The starting design is a 79-residue minibinder that lays its second and third helices against the target, a CdiI immunity protein domain-containing protein from an unclassified Mesorhizobium.

Target: MTAYNTIQPFKDWLDIVEQHYGSLDKFSDAPTVRIQLEHVNDTLAENESLIKHLTTAEAWPWEQDNKFLRELKEQLEQWLAQRSSPTTTNT

Starting design: PSIEEMLEEMEKIAEKNPHLREYFKKAKELVEKVLKEAEEEVEELRKISPAAGNSLKAHQLKTIRLLARFMLDDFRHQQ

A model of the two together, with the target as the first chain:
Amino acid sequence: MTAYNTIQPFKDWLDIVEQHYGSLDKFSDAPTVRIQLEHVNDTLAENESLIKHLTTAEAWPWEQDNKFLRELKEQLEQWLAQRSSPTTTNT
Amino acid sequence: PSIEEMLEEMEKIAEKNPHLREYFKKAKELVEKVLKEAEEEVEELRKISPAAGNSLKAHQLKTIRLLARFMLDDFRHQQ
């Protein structure tokens, strides 16, 4: 049985994004990243609620997914923080 | 919103924005690849444990929807 790799599809997508724009900084803006971060947080909460009802075997894919989602969350938060003065409107 | 509905919206955006056509092609190919691989794994796991297979299916659908939502958010930003 091959373990499902939840992280790889998101890494593949981020590679595609980075190849097209040269970096994630030129690709997106803070409102879009905040929406994506909200999706990640909602998914983490839903996964933890579902895990309460699962056996160990059933829960394993969700727990692996949560490890990836926490990493993704940190990267998105770092992106927002790297923009430093978030009150700057255009530059 | 279904994965197909999100891909349709991204396709419409790409039609209006030629610089996003290759981007959409890559996004669609990735989603289709992930759906195919996920379906094969669910079928194998169901033979061992129907409950585990159903849980994996629910997980995969949510994960792929999240991926599609990330893609759609990017396309909406770029249009």
């Amino acid at each position: 049985m091959t373990a499902y790799n939840t992280i790889q599809p998101f890494k593949d997508w981020l590679d595609i994004v980075e190849q097209h724009y040269g970096s994630l900084d030129k690709f997106s803006d803070a409102p879009t990243v905040r929406i994506q971060l909200e999706h990640v947080n909602d998914t983490l909460a839903e996964n933890e609620s579902l895990i309460k009802h699962l056996t160990t075997a059933e829960a394993w894919p969700w727990e692996q997914d949560n490890k990836f989602l926490r990493e993704l969350k940190e990267q998105l938060e770092q992106w927002l923080a790297q923009r430093s003065s978030p009150t700057t409107t255009n530059t | 919103p279904s994965i197909e509905e999100m891909l349709e919206e991204m396709e419409k955006i790409a039609e209006k924005n030629p610089h996003l056509r290759e981007y959409f092609k890559k996004a669609k190919e990735l989603v289709e690849k992930v759906l195919k691989e996920a379906e094969e794994e669910v079928e194998e796991l169901r033979k061992i444990s129907p409950a585990a297979g159903n849980s994996l299916k629910a997980h995969q659908l949510k994960t792929i929807r999240l991926l599609a939502r990330f893609m759609l958010d990017d396309f909406r930003h770029q249009q």

Binder helix 2 covers target Pro9, Trp13 and Ile16, while helix 3 runs from target Trp62 past Phe10 to Phe27. All structures and binding changes described here are computational predictions, not experimental observations.

What does Lys26His do in helix 2, where the lysine rests on target Ile16?

Prediction: The replacement is expected to be harmless but no improvement, so the starting design remains the running best. Histidine keeps the Ile16 contact, which apparently does not require lysine.

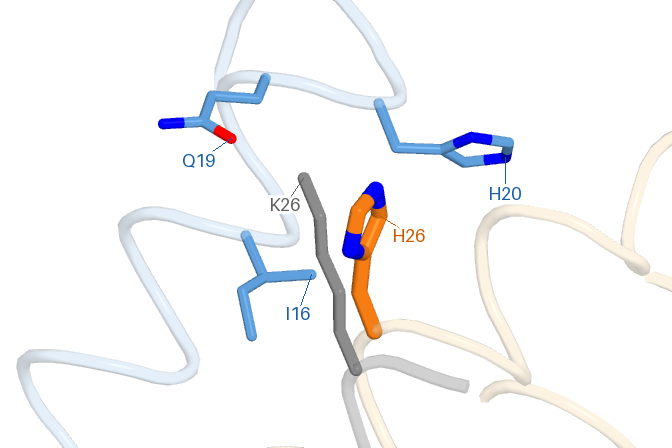
Lys26His beside target Ile16, Gln19 and His20, with the old side chain gray, the new one orange and target residues blue. Throughout, dashed lines are the polar contacts of just the one model drawn; a bond that most other predictions lack is treated as absent in the text.

How does Lys62Asn fare in helix 3, where the lysine forms a salt bridge with target Glu46 and touches Thr43 and Trp62?

Prediction: Computed binding hardly changes. Asparagine only grazes target Thr43, suggesting that the salt bridge is dispensable.

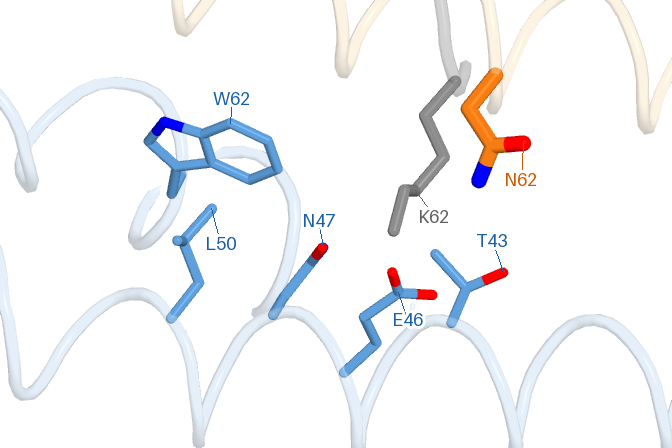
Lys62Asn near target Thr43, Glu46 and Trp62.

Binder Val34 sits on target Pro9, and binder Phe75 brushes target Trp13. What follows from Val34Trp/Phe75Trp?

Prediction: The pair is expected to hurt and is dropped. The binder cannot be placed reliably; excess bulk at either position is a possible cause.

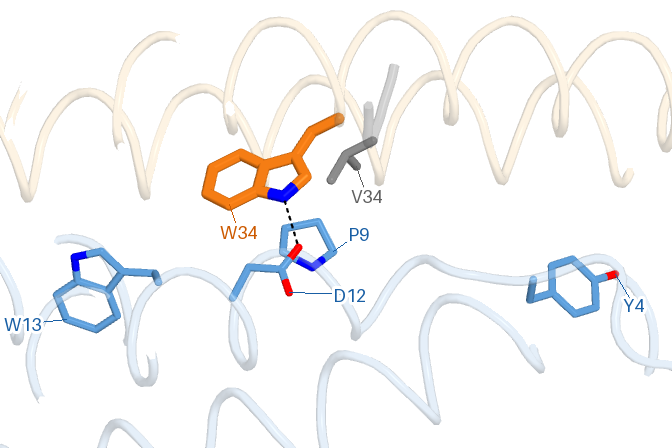
Val34Trp near target Pro9, Asp12 and Trp13.

Does Ala58Val matter, given that the alanine lies against target Trp62?

Prediction: The design comes out level in the prediction. Valine meets the same ring, and its extra carbons find no new partner.

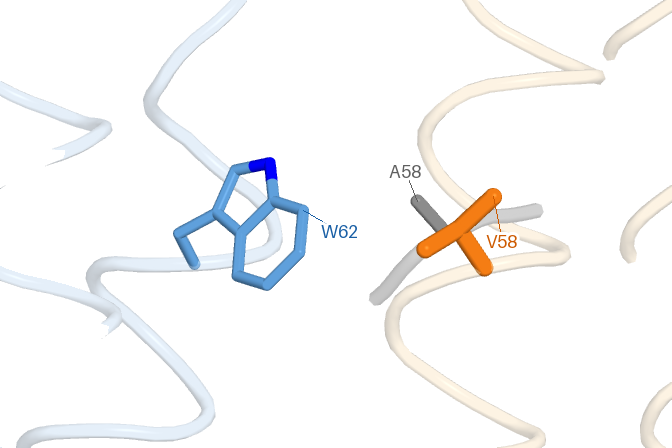
Ala58Val beside target Trp62.

What about Lys62Arg/Leu67Val, which changes the partner of target Glu46 and a leucine lying on target Pro9 and Phe10?

Prediction: The pair is computed to be neutral. Arginine preserves the salt bridge and valine both nonpolar contacts, so each seems an adequate substitute.

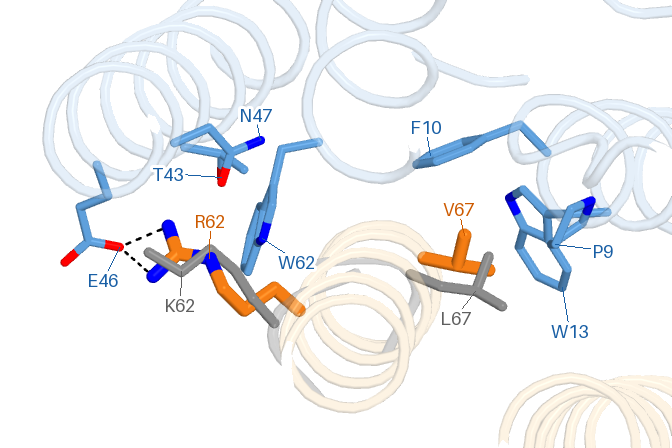
Lys62Arg/Leu67Val with target Pro9, Phe10 and Glu46.

Binder Ser55 hydrogen-bonds to target Trp62 and the Glu58 backbone, while binder Phe70 nestles among target Phe10, Gln36, Val40 and Leu72. How does Ser55His/Phe70Tyr compare?

Prediction: Expected binding is about the same. Histidine trades the hydrogen bonds for packing against target Leu50 and Trp62, and tyrosine shifts to target Thr32. The new contacts may offset those lost.

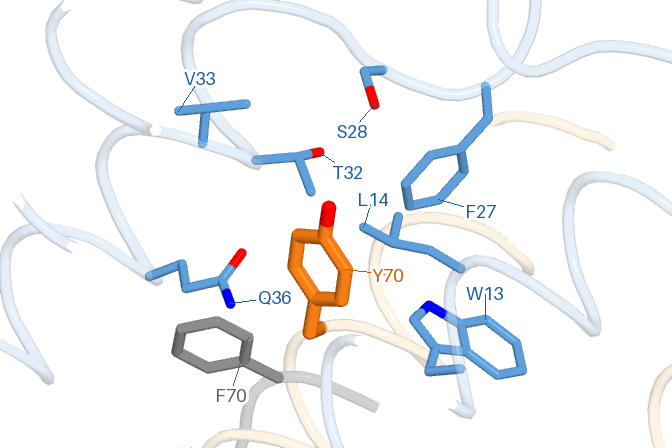
Phe70Tyr near target Trp13, Thr32 and Gln36.

What happens when Phe70Trp alone puts a larger ring in that pocket by target Phe10?

Prediction: It is predicted to be harmless, without a gain. Tryptophan retains target Phe10 and Gln36 but loses Val40 and Leu72, suggesting some latitude among aromatic rings.

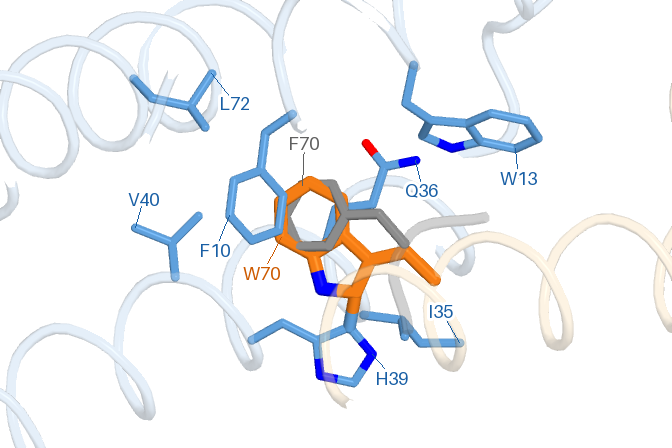
Phe70Trp with target Phe10, Gln36, Val40 and Leu72.

Near the binder's C terminus, His77 touches target loop residues Ser28 and Asp29. What is the effect of His77Ala?

Prediction: Modelled binding holds steady. Alanine only skims target Asp29 and Thr32, so the histidine probably contributes little.

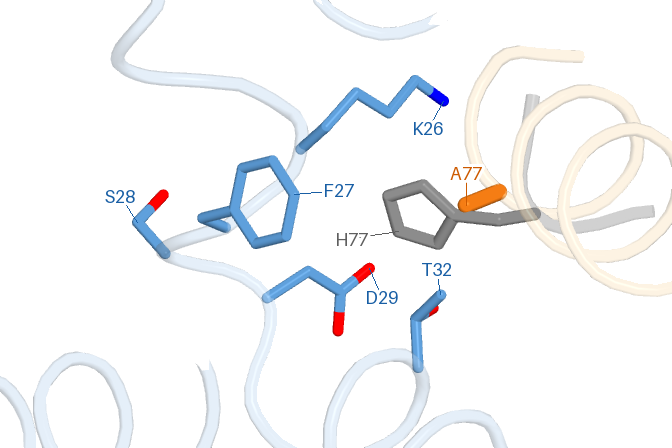
His77Ala near target Ser28, Asp29 and Thr32.

Binder Leu56 leans on target Pro61, and binder Phe70 occupies the pocket by target Phe10. How does Leu56Gln/Phe70Lys do?

Prediction: This is a poorer predicted binder and is set aside. No dependable bound arrangement emerges. A charge in a largely nonpolar pocket could be costly, though losing the leucine may also matter.

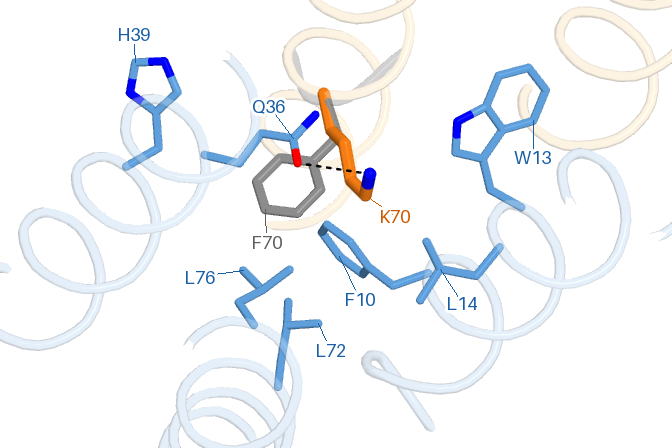
Phe70Lys with target Phe10, Gln36 and Leu72.

In helix 2, Tyr23 contacts target Trp13, Ile16, Val17, His20 and Tyr21, whereas binder Ile48 has no consistent target partner. What does Tyr23Glu/Ile48Phe bring?

Prediction: The design comes out far behind in the prediction. Its placement is uncertain, but exchanging a well-packed ring for a carboxylate is a plausible cause. A role for Ile48Phe cannot be excluded.

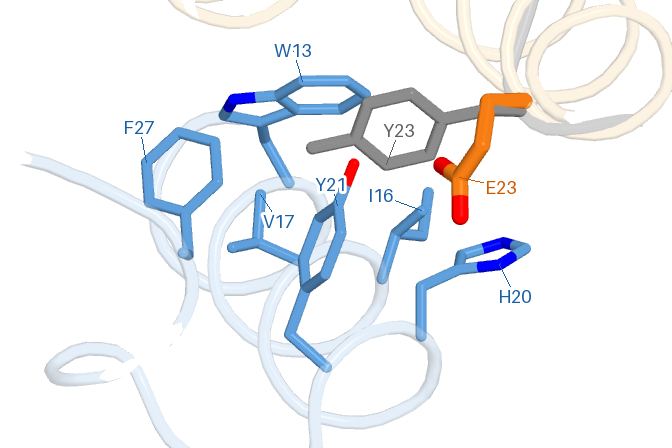
Tyr23Glu, laid onto the earlier design's pose, with target Trp13, Ile16, Val17 and Tyr21.

Does Gln60His make a difference where the glutamine meets target Tyr4?

Prediction: Little change is expected. Histidine keeps that contact, and binder Ser55 loses its hydrogen bond to target Trp62 at no apparent cost.

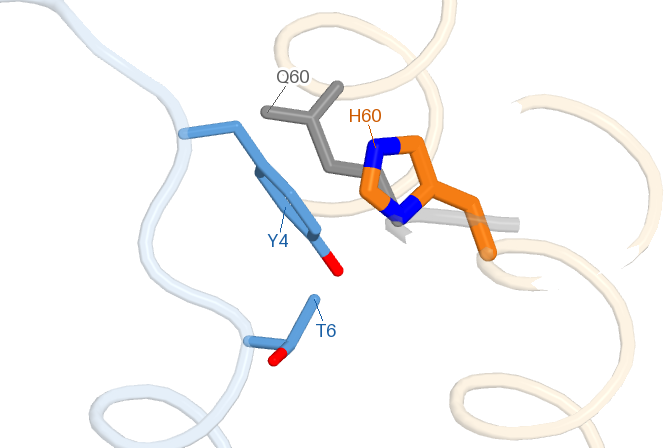
Gln60His beside target Tyr4 and Thr6.

And Gln60Tyr/Leu67Val, which alters the same glutamine and the leucine over target Pro9 and Phe10?

Prediction: This too is computed to be neutral, leaving the starting design as the running best. Tyrosine stays on target Tyr4, and valine adds target Trp13 to the leucine's partners. Gains and losses elsewhere may cancel.

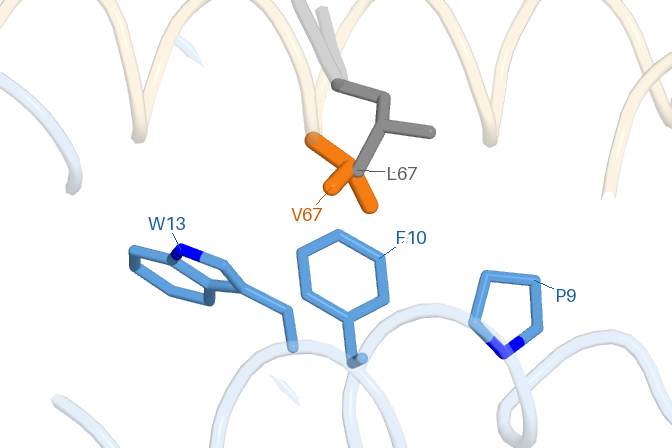
Leu67Val with target Pro9, Phe10 and Trp13.

Binder His59 lies against target Pro61, Trp62 and Asp65 and hydrogen-bonds to the Pro61 backbone, while binder Arg69 touches and hydrogen-bonds to target His39. What comes of His59Met/Arg69Met?

Prediction: This is a far better predicted binder and becomes the running best. Both methionines keep the earlier packing without the hydrogen bonds, and Met59 also reaches target Tyr4 and Thr6. The binder's Phe70 backbone gains a hydrogen bond to target Gln36. Flexible nonpolar chains may fit these ring-lined surfaces better, but neither replacement can be credited alone.

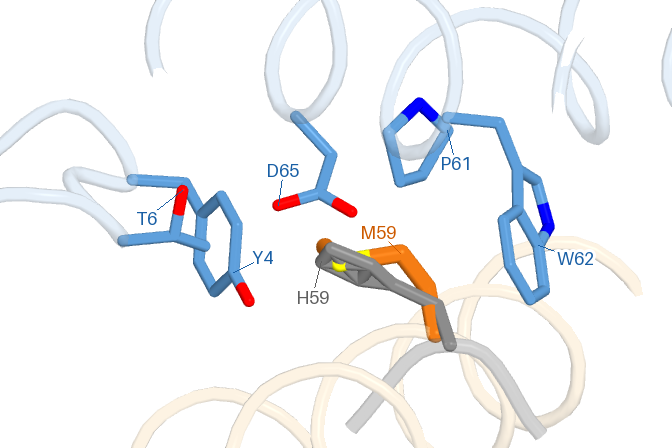
His59Met among target Tyr4, Thr6, Pro61, Trp62 and Asp65.

How does Met59Tyr/Leu67Trp fare, replacing the methionine that spans target Tyr4 and Trp62 and the leucine on target Pro9 and Phe10?

Prediction: It is computed to be strongly unfavorable and is not kept. Tyr59 loses target Tyr4 and Thr6, Trp67 loses target Pro9, and binder Leu66 parts from target Phe10. One or both rigid rings may prevent close seating.

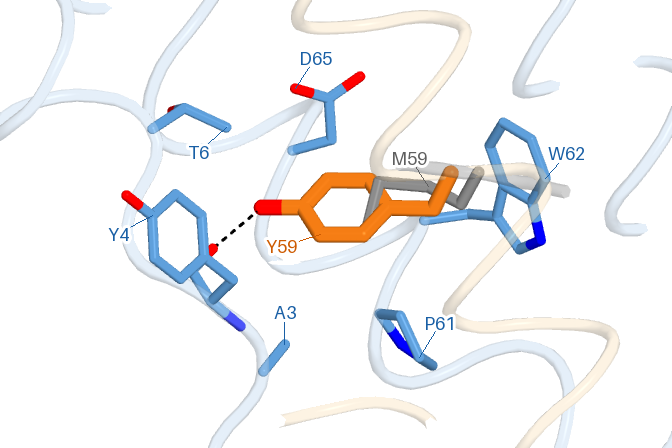
Met59Tyr with target Tyr4, Pro61, Trp62 and Asp65.

In the running best, Asp74 rests against target Phe27. What does Asp74Asn do?

Prediction: It is expected to help and is carried forward. Asparagine keeps that packing and hydrogen-bonds to target Trp13, Gln36 and the Phe27 backbone. A neutral amide, able to donate as well as accept hydrogen bonds, probably suits this partly aromatic site better than a negative charge.

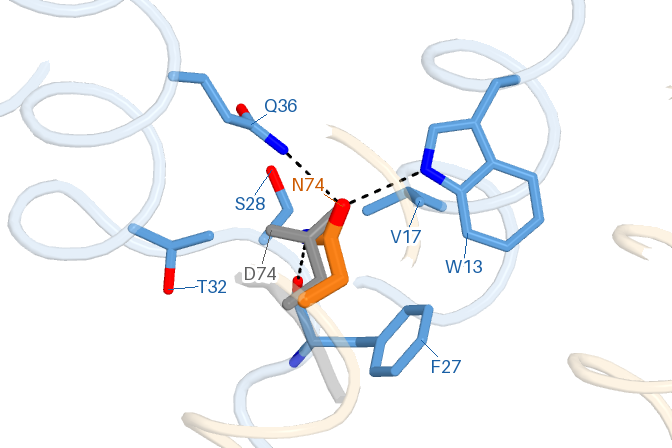
Asp74Asn with target Trp13, Phe27 and Gln36.

Binder Ala52 just reaches target Ala57 and Pro61, while binder Thr63 touches target Thr6 and Phe10 and hydrogen-bonds to Asp65. Where does Ala52Met/Thr63Arg land?

Prediction: It comes out ahead in the prediction and takes over as the running best. Met52 settles against target Ala57 and Trp60. Arg63 forms a salt bridge with target Asp65 and hydrogen-bonds to the backbone of Tyr4 and Thr6, while still touching Phe10. The gain could reflect added nonpolar packing, anchoring of the target's N-terminal loop, or both.

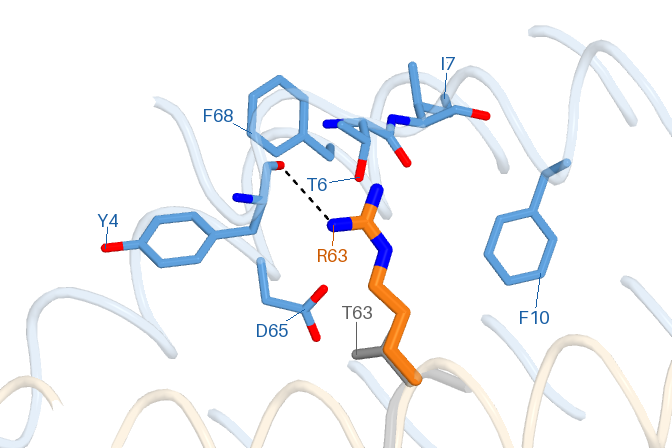
Thr63Arg with target Tyr4, Thr6, Phe10 and Asp65.

Binder Met69 covers target His39, and binder Phe70 now contacts target Phe10, Gln36, Val40, Leu72 and Leu76. What results from Met69His/Phe70Leu?

Prediction: The pair is predicted to be very harmful and is discarded. His69 gains a hydrogen bond to target His39, but Leu70 falls short of target Val40, Leu72 and Leu76. Losing the aromatic ring, restoring polarity at 69, or both may be responsible.

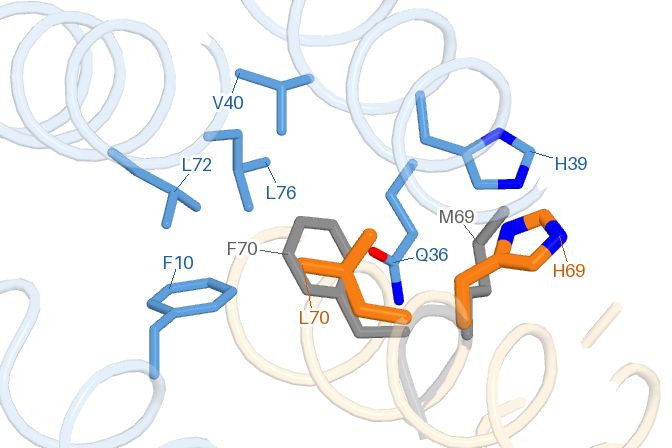
Met69His/Phe70Leu with target Phe10, His39, Val40 and Leu72.

Binder Arg63 links the target's N-terminal loop to its Asp65, and binder Asn74 now hydrogen-bonds to target Trp13, Ser28 and Gln36. How does Arg63Ser/Asn74Ser compare?

Prediction: It is a poorer predicted binder, so the running best stands. Ser63 touches only target Thr6, while Ser74 keeps target Phe27 and Gln36 but loses Trp13 and Ser28. Serine is probably too short at one or both sites.

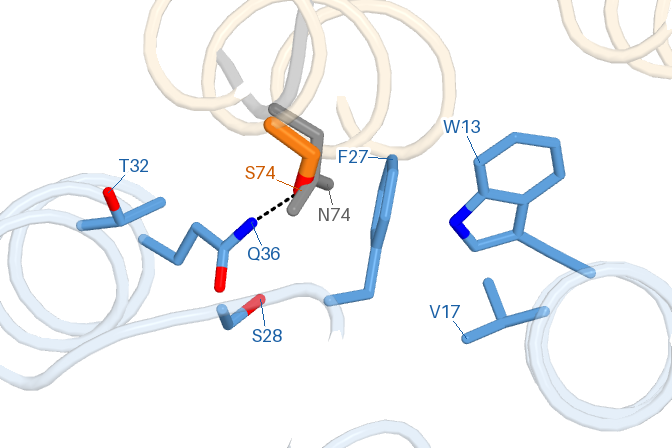
Asn74Ser with target Trp13, Phe27, Ser28 and Gln36.

The best design overall carries Ala52Met/His59Met/Thr63Arg/Arg69Met/Asp74Asn. It is a far better predicted binder than the start, and its interface is modelled with confidence.

Final design: PSIEEMLEEMEKIAEKNPHLREYFKKAKELVEKVLKEAEEEVEELRKISPAMGNSLKAMQLKRIRLLAMFMLDNFRHQQ

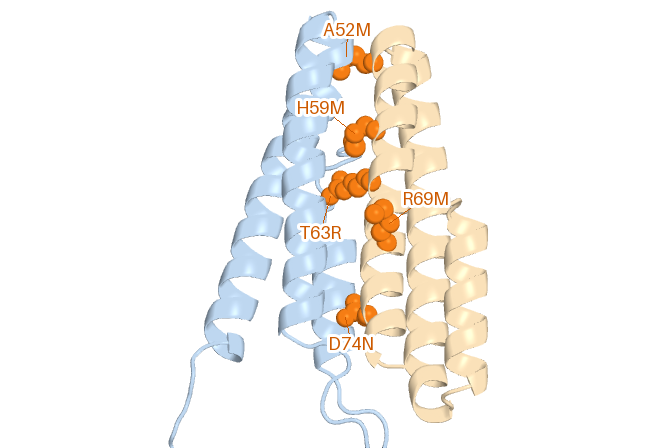
The final complex, with the target pale blue, the binder pale orange and side chains that differ from the start as orange spheres.

Against this target, the predictions favor a binder whose helix 3 combines nonpolar packing with well-placed polar groups. The clearest case is a neutral amide at 74, hydrogen-bonding to target Trp13 and Gln36. Methionines at 59 and 69, against target Trp62 and His39 respectively, are favored as a pair. So are methionine at 52, by target Trp60, and arginine at 63, bridging target Asp65 and the N-terminal loop.

The predictions also favor keeping an aromatic ring at binder position 70, a modest aliphatic chain at 67 and tyrosine at 23, whereas 26, 58, 60, 62 and 77 tolerate the replacements tried without gain. The warnings all come from paired replacements, so individual blame is uncertain. They point away from charge at 23 or 70, leucine at 70, serine at 63 and 74, and bulkier rings at 34, 59, 67 and 75.